# Replacements in a nanobody against a DUF3489 domain-containing protein

## Target and binding site

The target was a DUF3489 domain-containing protein from Phyllobacteriaceae; the sequence used may be one domain of it.

Target sequence: MGVPEELKAKRCELAGRARELAAALAELQAQIAAVDKVTSIYEPEWKPDEQPKKRRGRPPMAMSAKELDKLIGGTNKRQMTIEILRTARRPLSTAECAQEFATRHGLSGDDPRVALIGNRLSSILDALQKAGRVRHAGMLDGHSRQWEIAA

The binder was a nanobody (VHH) of 122 residues, numbered sequentially along the chain.

Starting design: QVQLQESGGGLVQAGGSLRLSCAVSGSISGIYIMGWYRQAPGKQREFVASITSDGGTYYRDSVKGRFTISRDNAKNTVYLQMNSLKPEDTAVYYCNAAKKSEYRPYGTDHYWGQGTQVTVSS

The site combined helical residues, among them M80, E100, T103 and R104, with two loop stretches, G73–N76 and G106–D110. It was rich in charge of both signs, with a small nonpolar area around M80. No molecule described here was made or tested: structures and binding effects alike were computed.

In the starting design, CDR3 faced the second loop. H110 lay against the target's T103, G106 and L107, T108 bonded to T103, S108 and G109, and the binder's R104 paired with D110. In CDR2, Y58 covered T75, Q79 and M80, while I33 in CDR1 touched the target's R104. Each mutant below was compared with the incumbent, the best design up to that point.

## H110V

On this prediction, H110V would make binding much weaker, and the starting design remained the incumbent. H110, in CDR3, had rested against the target's T103, G106 and L107, and its side chain had hydrogen-bonded to the backbone of L107. V110 could not be placed dependably. A likely reason is polarity: valine's side chain cannot form that hydrogen bond.

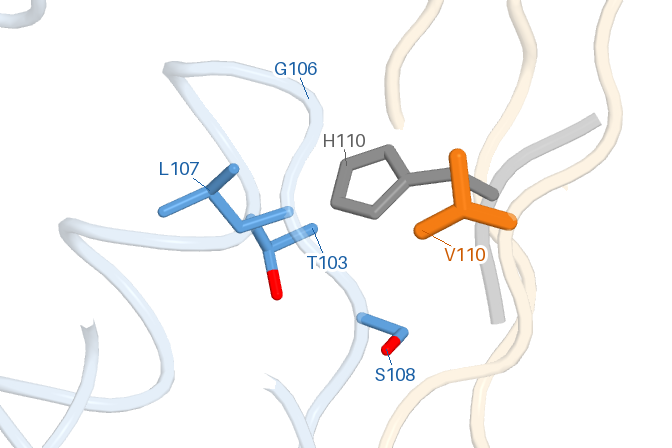
Close-up of H110V with the target's T103, G106, L107 and S108; the old side chain is gray, the new one orange and the target's residues blue. Each close-up shows one of several predicted models, with close polar atoms joined by dashes; the discussion ignores those that don't recur across predictions.

## Y106V

With Y106V on the binder, predicted affinity decreased greatly relative to the incumbent, which was kept. Y106, in CDR3, had shared a backbone-to-backbone hydrogen bond with the target's D110. The model gave no reliable position for V106. Valine also has a backbone, so the lost bond does not by itself explain the result; perhaps the small nonpolar side chain, with neither a ring nor a polar group, suited this polar surroundings poorly.

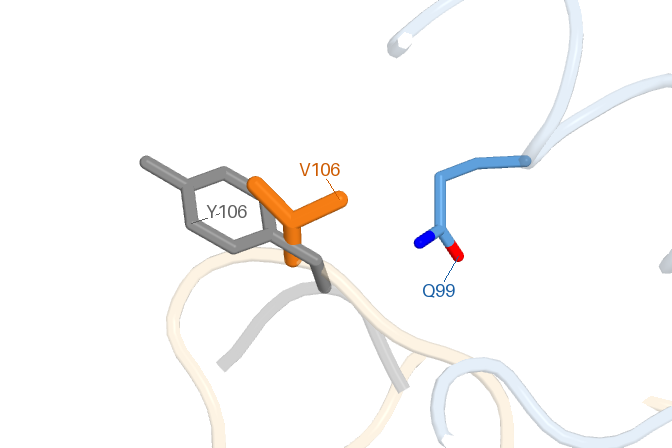
Close-up of Y106V with the target's Q99.

## Y32S, R104A and Y106K

Predicted binding was examined for the combined Y32S, R104A and Y106K mutant, and the result was a large loss relative to the incumbent, which stood. Y32, in CDR1, had made only marginal contact with the target's E100 and T103. The binder's R104, in CDR3, had paired its charge with D110 and hydrogen-bonded to S108, and Y106 had its backbone bond to D110. None of the three new residues was placed with confidence. Alanine cannot replace arginine's charge, which may have contributed, but the three effects cannot be separated.

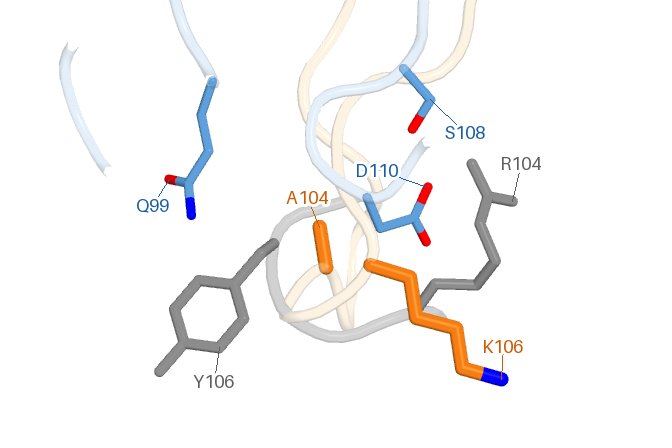
Close-up of Y106K and R104A, laid onto the earlier design's pose, with the target's Q99, S108 and D110.

## T108H

After T108H, the binder was predicted to show a large loss in affinity relative to the incumbent, which was retained. T108, in CDR3, had been densely engaged: its side chain hydrogen-bonded to the target's T103 and to the backbone of G109, its backbone bonded to S108, and it sat against T103 and S108. H108 had no trustworthy placement. Histidine is much larger than threonine, so crowding at this close contact is a plausible cause.

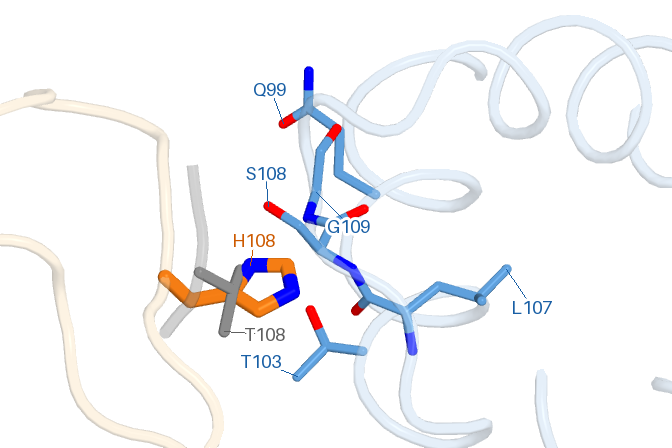
Close-up of T108H, laid onto the earlier design's pose, with the target's Q99, T103, L107, S108 and G109.

## I33L, Y106L and T108V

On this prediction, I33L, Y106L and T108V together would make binding much weaker, so the incumbent was unchanged. I33 had touched the target's R104, Y106 had bonded to D110 through its backbone, and T108 had held T103, S108 and G109. All three replacements lacked a dependable position. Valine is close to threonine in size but has no hydroxyl, so lost hydrogen bonding at position 108 may have mattered; the share of each replacement remains unknown.

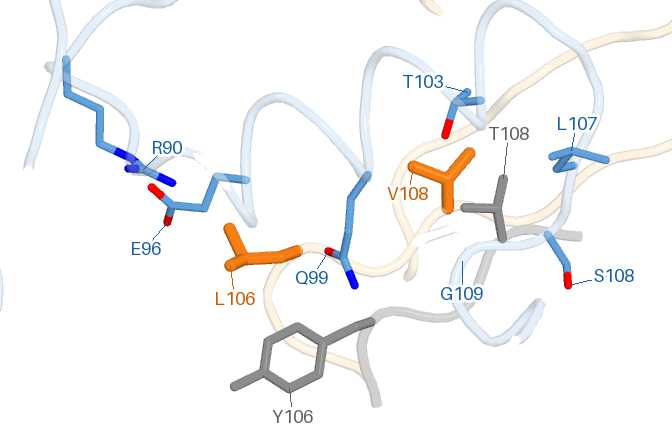
Close-up of T108V and Y106L with the target's R90, E96, Q99, T103, L107, S108 and G109.

## I33F, Y58F and K100R

With I33F, Y58F and K100R on the binder, predicted affinity increased greatly relative to the incumbent. All three replacements were carried forward in a new incumbent.

F33 still lay against the target's R104. F58 gave up the tyrosine's hydrogen bond to the backbone of N76 but covered N76 as well as T75, Q79 and M80. In CDR3, K100 had paired with E100; R100 instead hydrogen-bonded to the backbone of T87 and sat beside R89, a residue of like charge. The whole binder shifted, and the binder's R104 lost its contacts with S108 and D110, while Y37 lost its bond to the backbone of G106. These contacts do not account for so large a gain, and no single replacement can be credited.

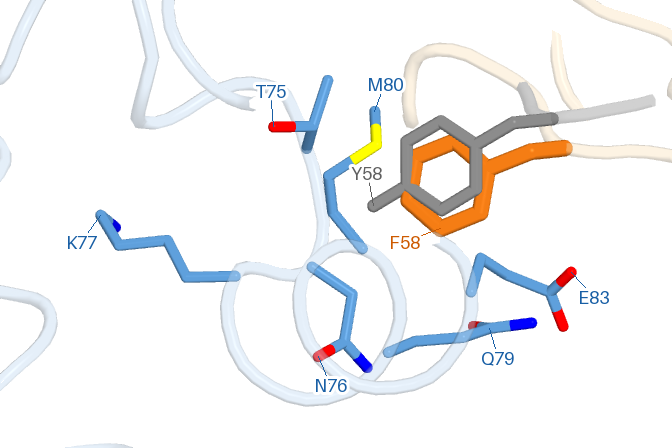
Close-up of Y58F with the target's T75, N76, K77, Q79, M80 and E83.

## F33R

Predicted binding of the F33R mutant showed a large loss relative to the incumbent, which was kept. F33, in CDR1, had rested against the target's R104. R33 could not be positioned reliably. Placing a second positive charge near that arginine probably caused repulsion where the phenylalanine had been neutral.

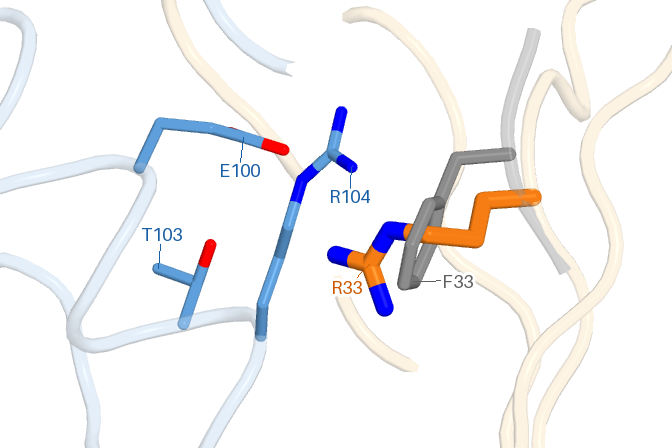
Close-up of F33R with the target's E100, T103 and R104.

## F33E, F58H and Y106Q

After F33E, F58H and Y106Q, the binder was predicted to show a large loss in affinity relative to the incumbent, which stood. In the incumbent, F33 met the target's R104, F58 covered T75, N76, Q79 and M80, and Y106 now lay against R90. No new side chain had a confident placement. Histidine is more polar than phenylalanine and may have suited the surface around M80 less well, but the combination leaves the cause open.

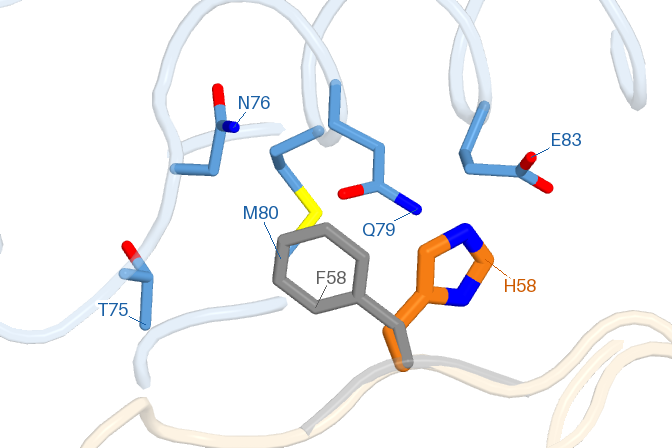
Close-up of F58H, laid onto the earlier design's pose, with the target's T75, N76, Q79, M80 and E83.

## Y32R

On this prediction, Y32R would make binding weaker, by a plain margin, and the incumbent was retained. Y32, in CDR1, had hydrogen-bonded to the target's E100 and lain against it. R32 formed a salt bridge with the same glutamate, and the binder shifted. Opposite charges should attract, so the new contact does not explain the loss; the shift may have cost more than the pairing gained.

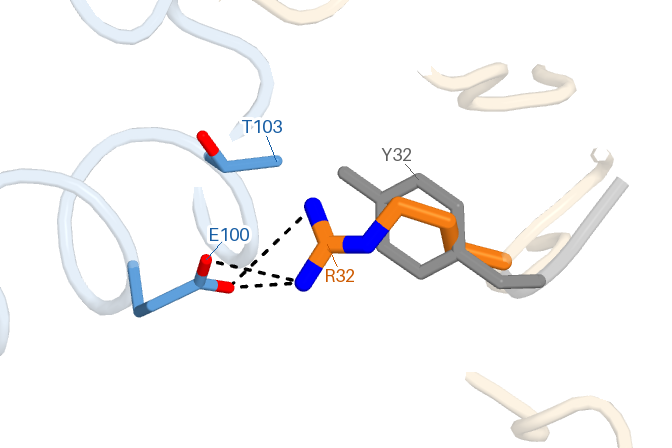
Close-up of Y32R, with the old binder laid onto the new pose, and the target's E100 and T103.

## F58R

With F58R on the binder, predicted affinity decreased greatly relative to the incumbent, which remained in place. F58, in CDR2, had covered T75, N76, Q79 and M80 of the target. The model found no dependable position for R58. A charged side chain is probably a poor exchange for a nonpolar ring beside M80.

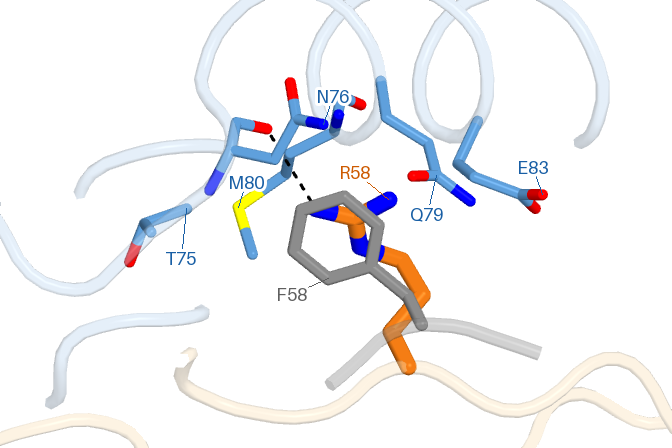
Close-up of F58R with the target's T75, N76, Q79, M80 and E83.

## F33V, F58H and Y106D

Predicted binding was examined for the F33V, F58H and Y106D mutant, and the result was a large loss relative to the incumbent, which was unchanged. The residues replaced had met the target's R104, the T75–M80 surface and R90, respectively. All three new side chains lacked a reliable placement. Two aromatic rings were lost at positions 33 and 106, and the third gave way to a more polar one, but nothing here isolates which change mattered.

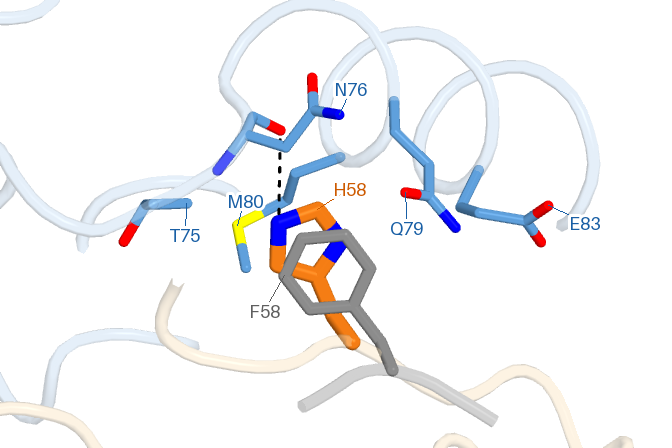
Close-up of F58H with the target's T75, N76, Q79, M80 and E83.

## D54N, F58L and Y106M

After D54N, F58L and Y106M, the binder was predicted to show a large loss in affinity relative to the incumbent, which was kept. D54, in CDR2, had formed a salt bridge with the target's R86; N54 kept only a hydrogen bond to that residue's backbone. L58 still touched Q79 and M80 but no longer T75 or N76, and M106 stayed against R90. The binder shifted, F47 gained contact with M80, and R60 lost contact with G74. The missing charge at position 54 and the smaller side chain at 58 may both have contributed.

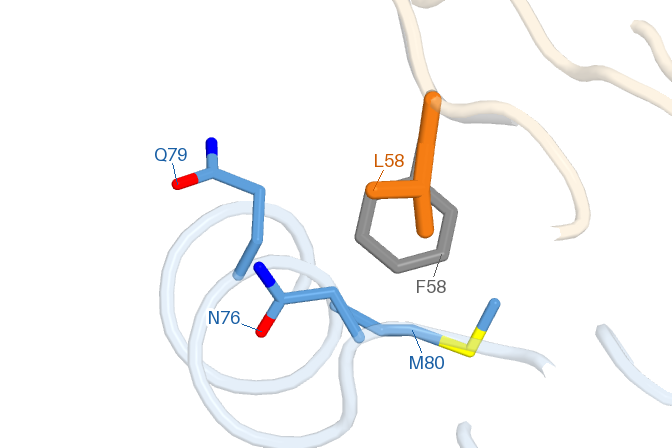
Close-up of F58L, with the old binder laid onto the new pose, and the target's N76, Q79 and M80.

## D54G

On this prediction, D54G would make binding weaker, again plainly, and the incumbent stood. D54 had paired with the target's R86, whereas G54 made no lasting contact. Glycine has no charge to offer the arginine, which probably accounts for the loss.

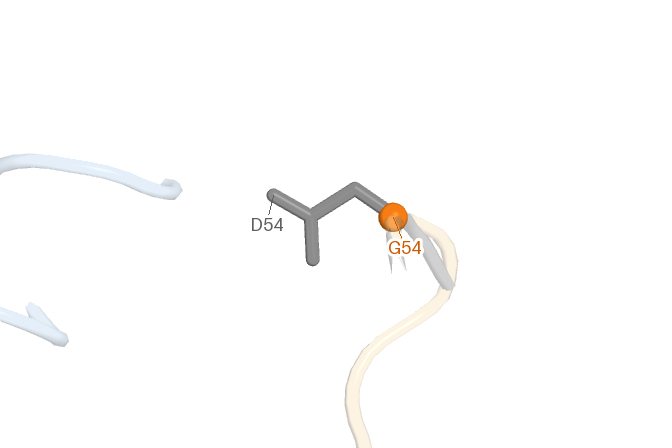
Close-up of D54G, with the old binder laid onto the new pose; no target residue is close enough to be drawn.

## Y106F

With Y106F on the binder, predicted affinity was about matched to the incumbent, which kept its tyrosine. Y106 had lain against the target's R90, and F106 did the same. The two side chains differ only by a hydroxyl, which apparently contributed little here.

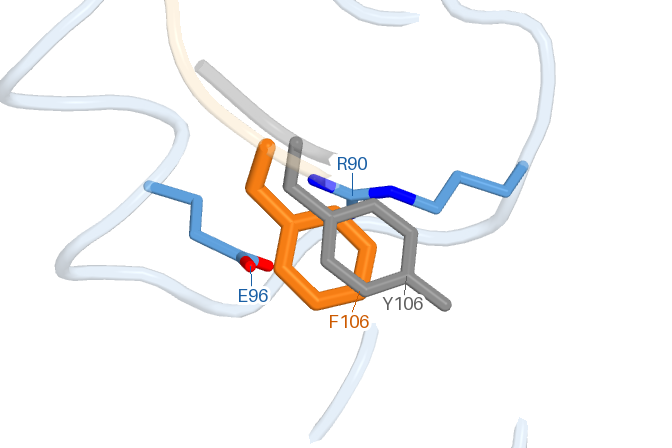
Close-up of Y106F, with the old binder laid onto the new pose, and the target's R90 and E96.

## Y106Q

Predicted binding of the Y106Q mutant showed a gain over the incumbent, and the replacement was carried forward. Y106 had lain against R90; Q106 moved to the target's Q99 and formed a backbone-to-backbone hydrogen bond with D110. Elsewhere, R100 gained a salt bridge with E100, the binder's R104 regained its pairing with D110, and F58 reached E83. In exchange, Y32 lost its bond to E100, and F58 lost T75 and N76. The polar glutamine probably suited Q99, and the recovered charge pairs may have helped.

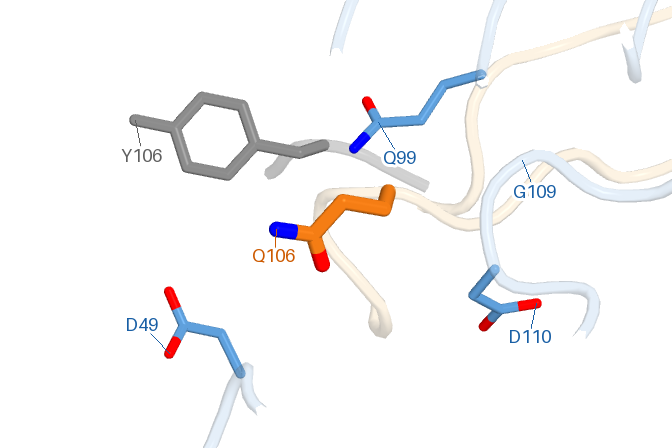
Close-up of Y106Q, with the old binder laid onto the new pose, and the target's D49, Q99, G109 and D110.

## The best design

The best design carried I33F, Y58F, K100R and Y106Q. Its affinity was predicted to be far higher than that of the starting design, though its modelled interface was only moderately confident.

Best design: QVQLQESGGGLVQAGGSLRLSCAVSGSISGIYFMGWYRQAPGKQREFVASITSDGGTFYRDSVKGRFTISRDNAKNTVYLQMNSLKPEDTAVYYCNAAKRSEYRPQGTDHYWGQGTQVTVSS

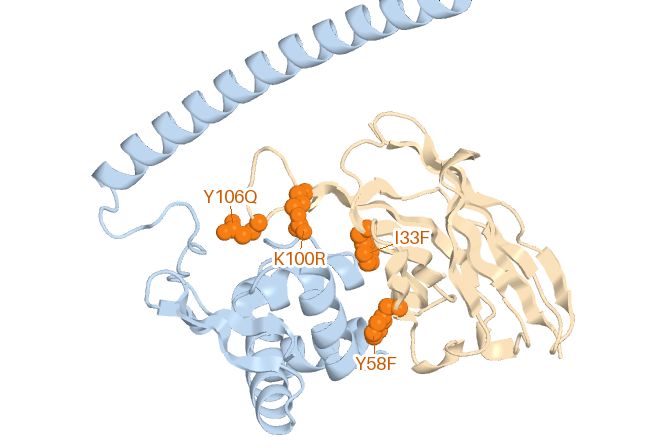
The whole complex, with the target pale blue, the binder pale orange and the side chains that differ from the start shown as orange spheres.

## What this target wants from a binder

The predictions favored a CDR3 that fits the G106–D110 loop closely. Position 108 called for a small side chain with a hydroxyl: histidine failed alone, and valine failed in company. Position 110 favored histidine over valine. Arginines at 100 and 104 suited the target's acidic E100 and D110, although neither was tested by itself.

At position 106, glutamine was best, tyrosine and phenylalanine were about equal, and valine, tried in the starting design, did badly. Lysine, leucine, aspartate and methionine appeared only in losing combinations, so their own effects remain uncertain.

Beside M80, position 58 favored a phenylalanine. Arginine was clearly disfavored, while histidine and leucine were seen only in combinations that lost. Position 33 also held phenylalanine in the best design, and a positive charge facing the target's R104 was to be avoided. The benefit of either phenylalanine was never isolated.

At the edge of the site, the predictions favored keeping Y32 and D54, though neither appeared among the contacts of the best design. The framework also took part: Y37, F47, R60, D61 and W112 all touched the target there, but none was varied, so what those positions require remains unknown.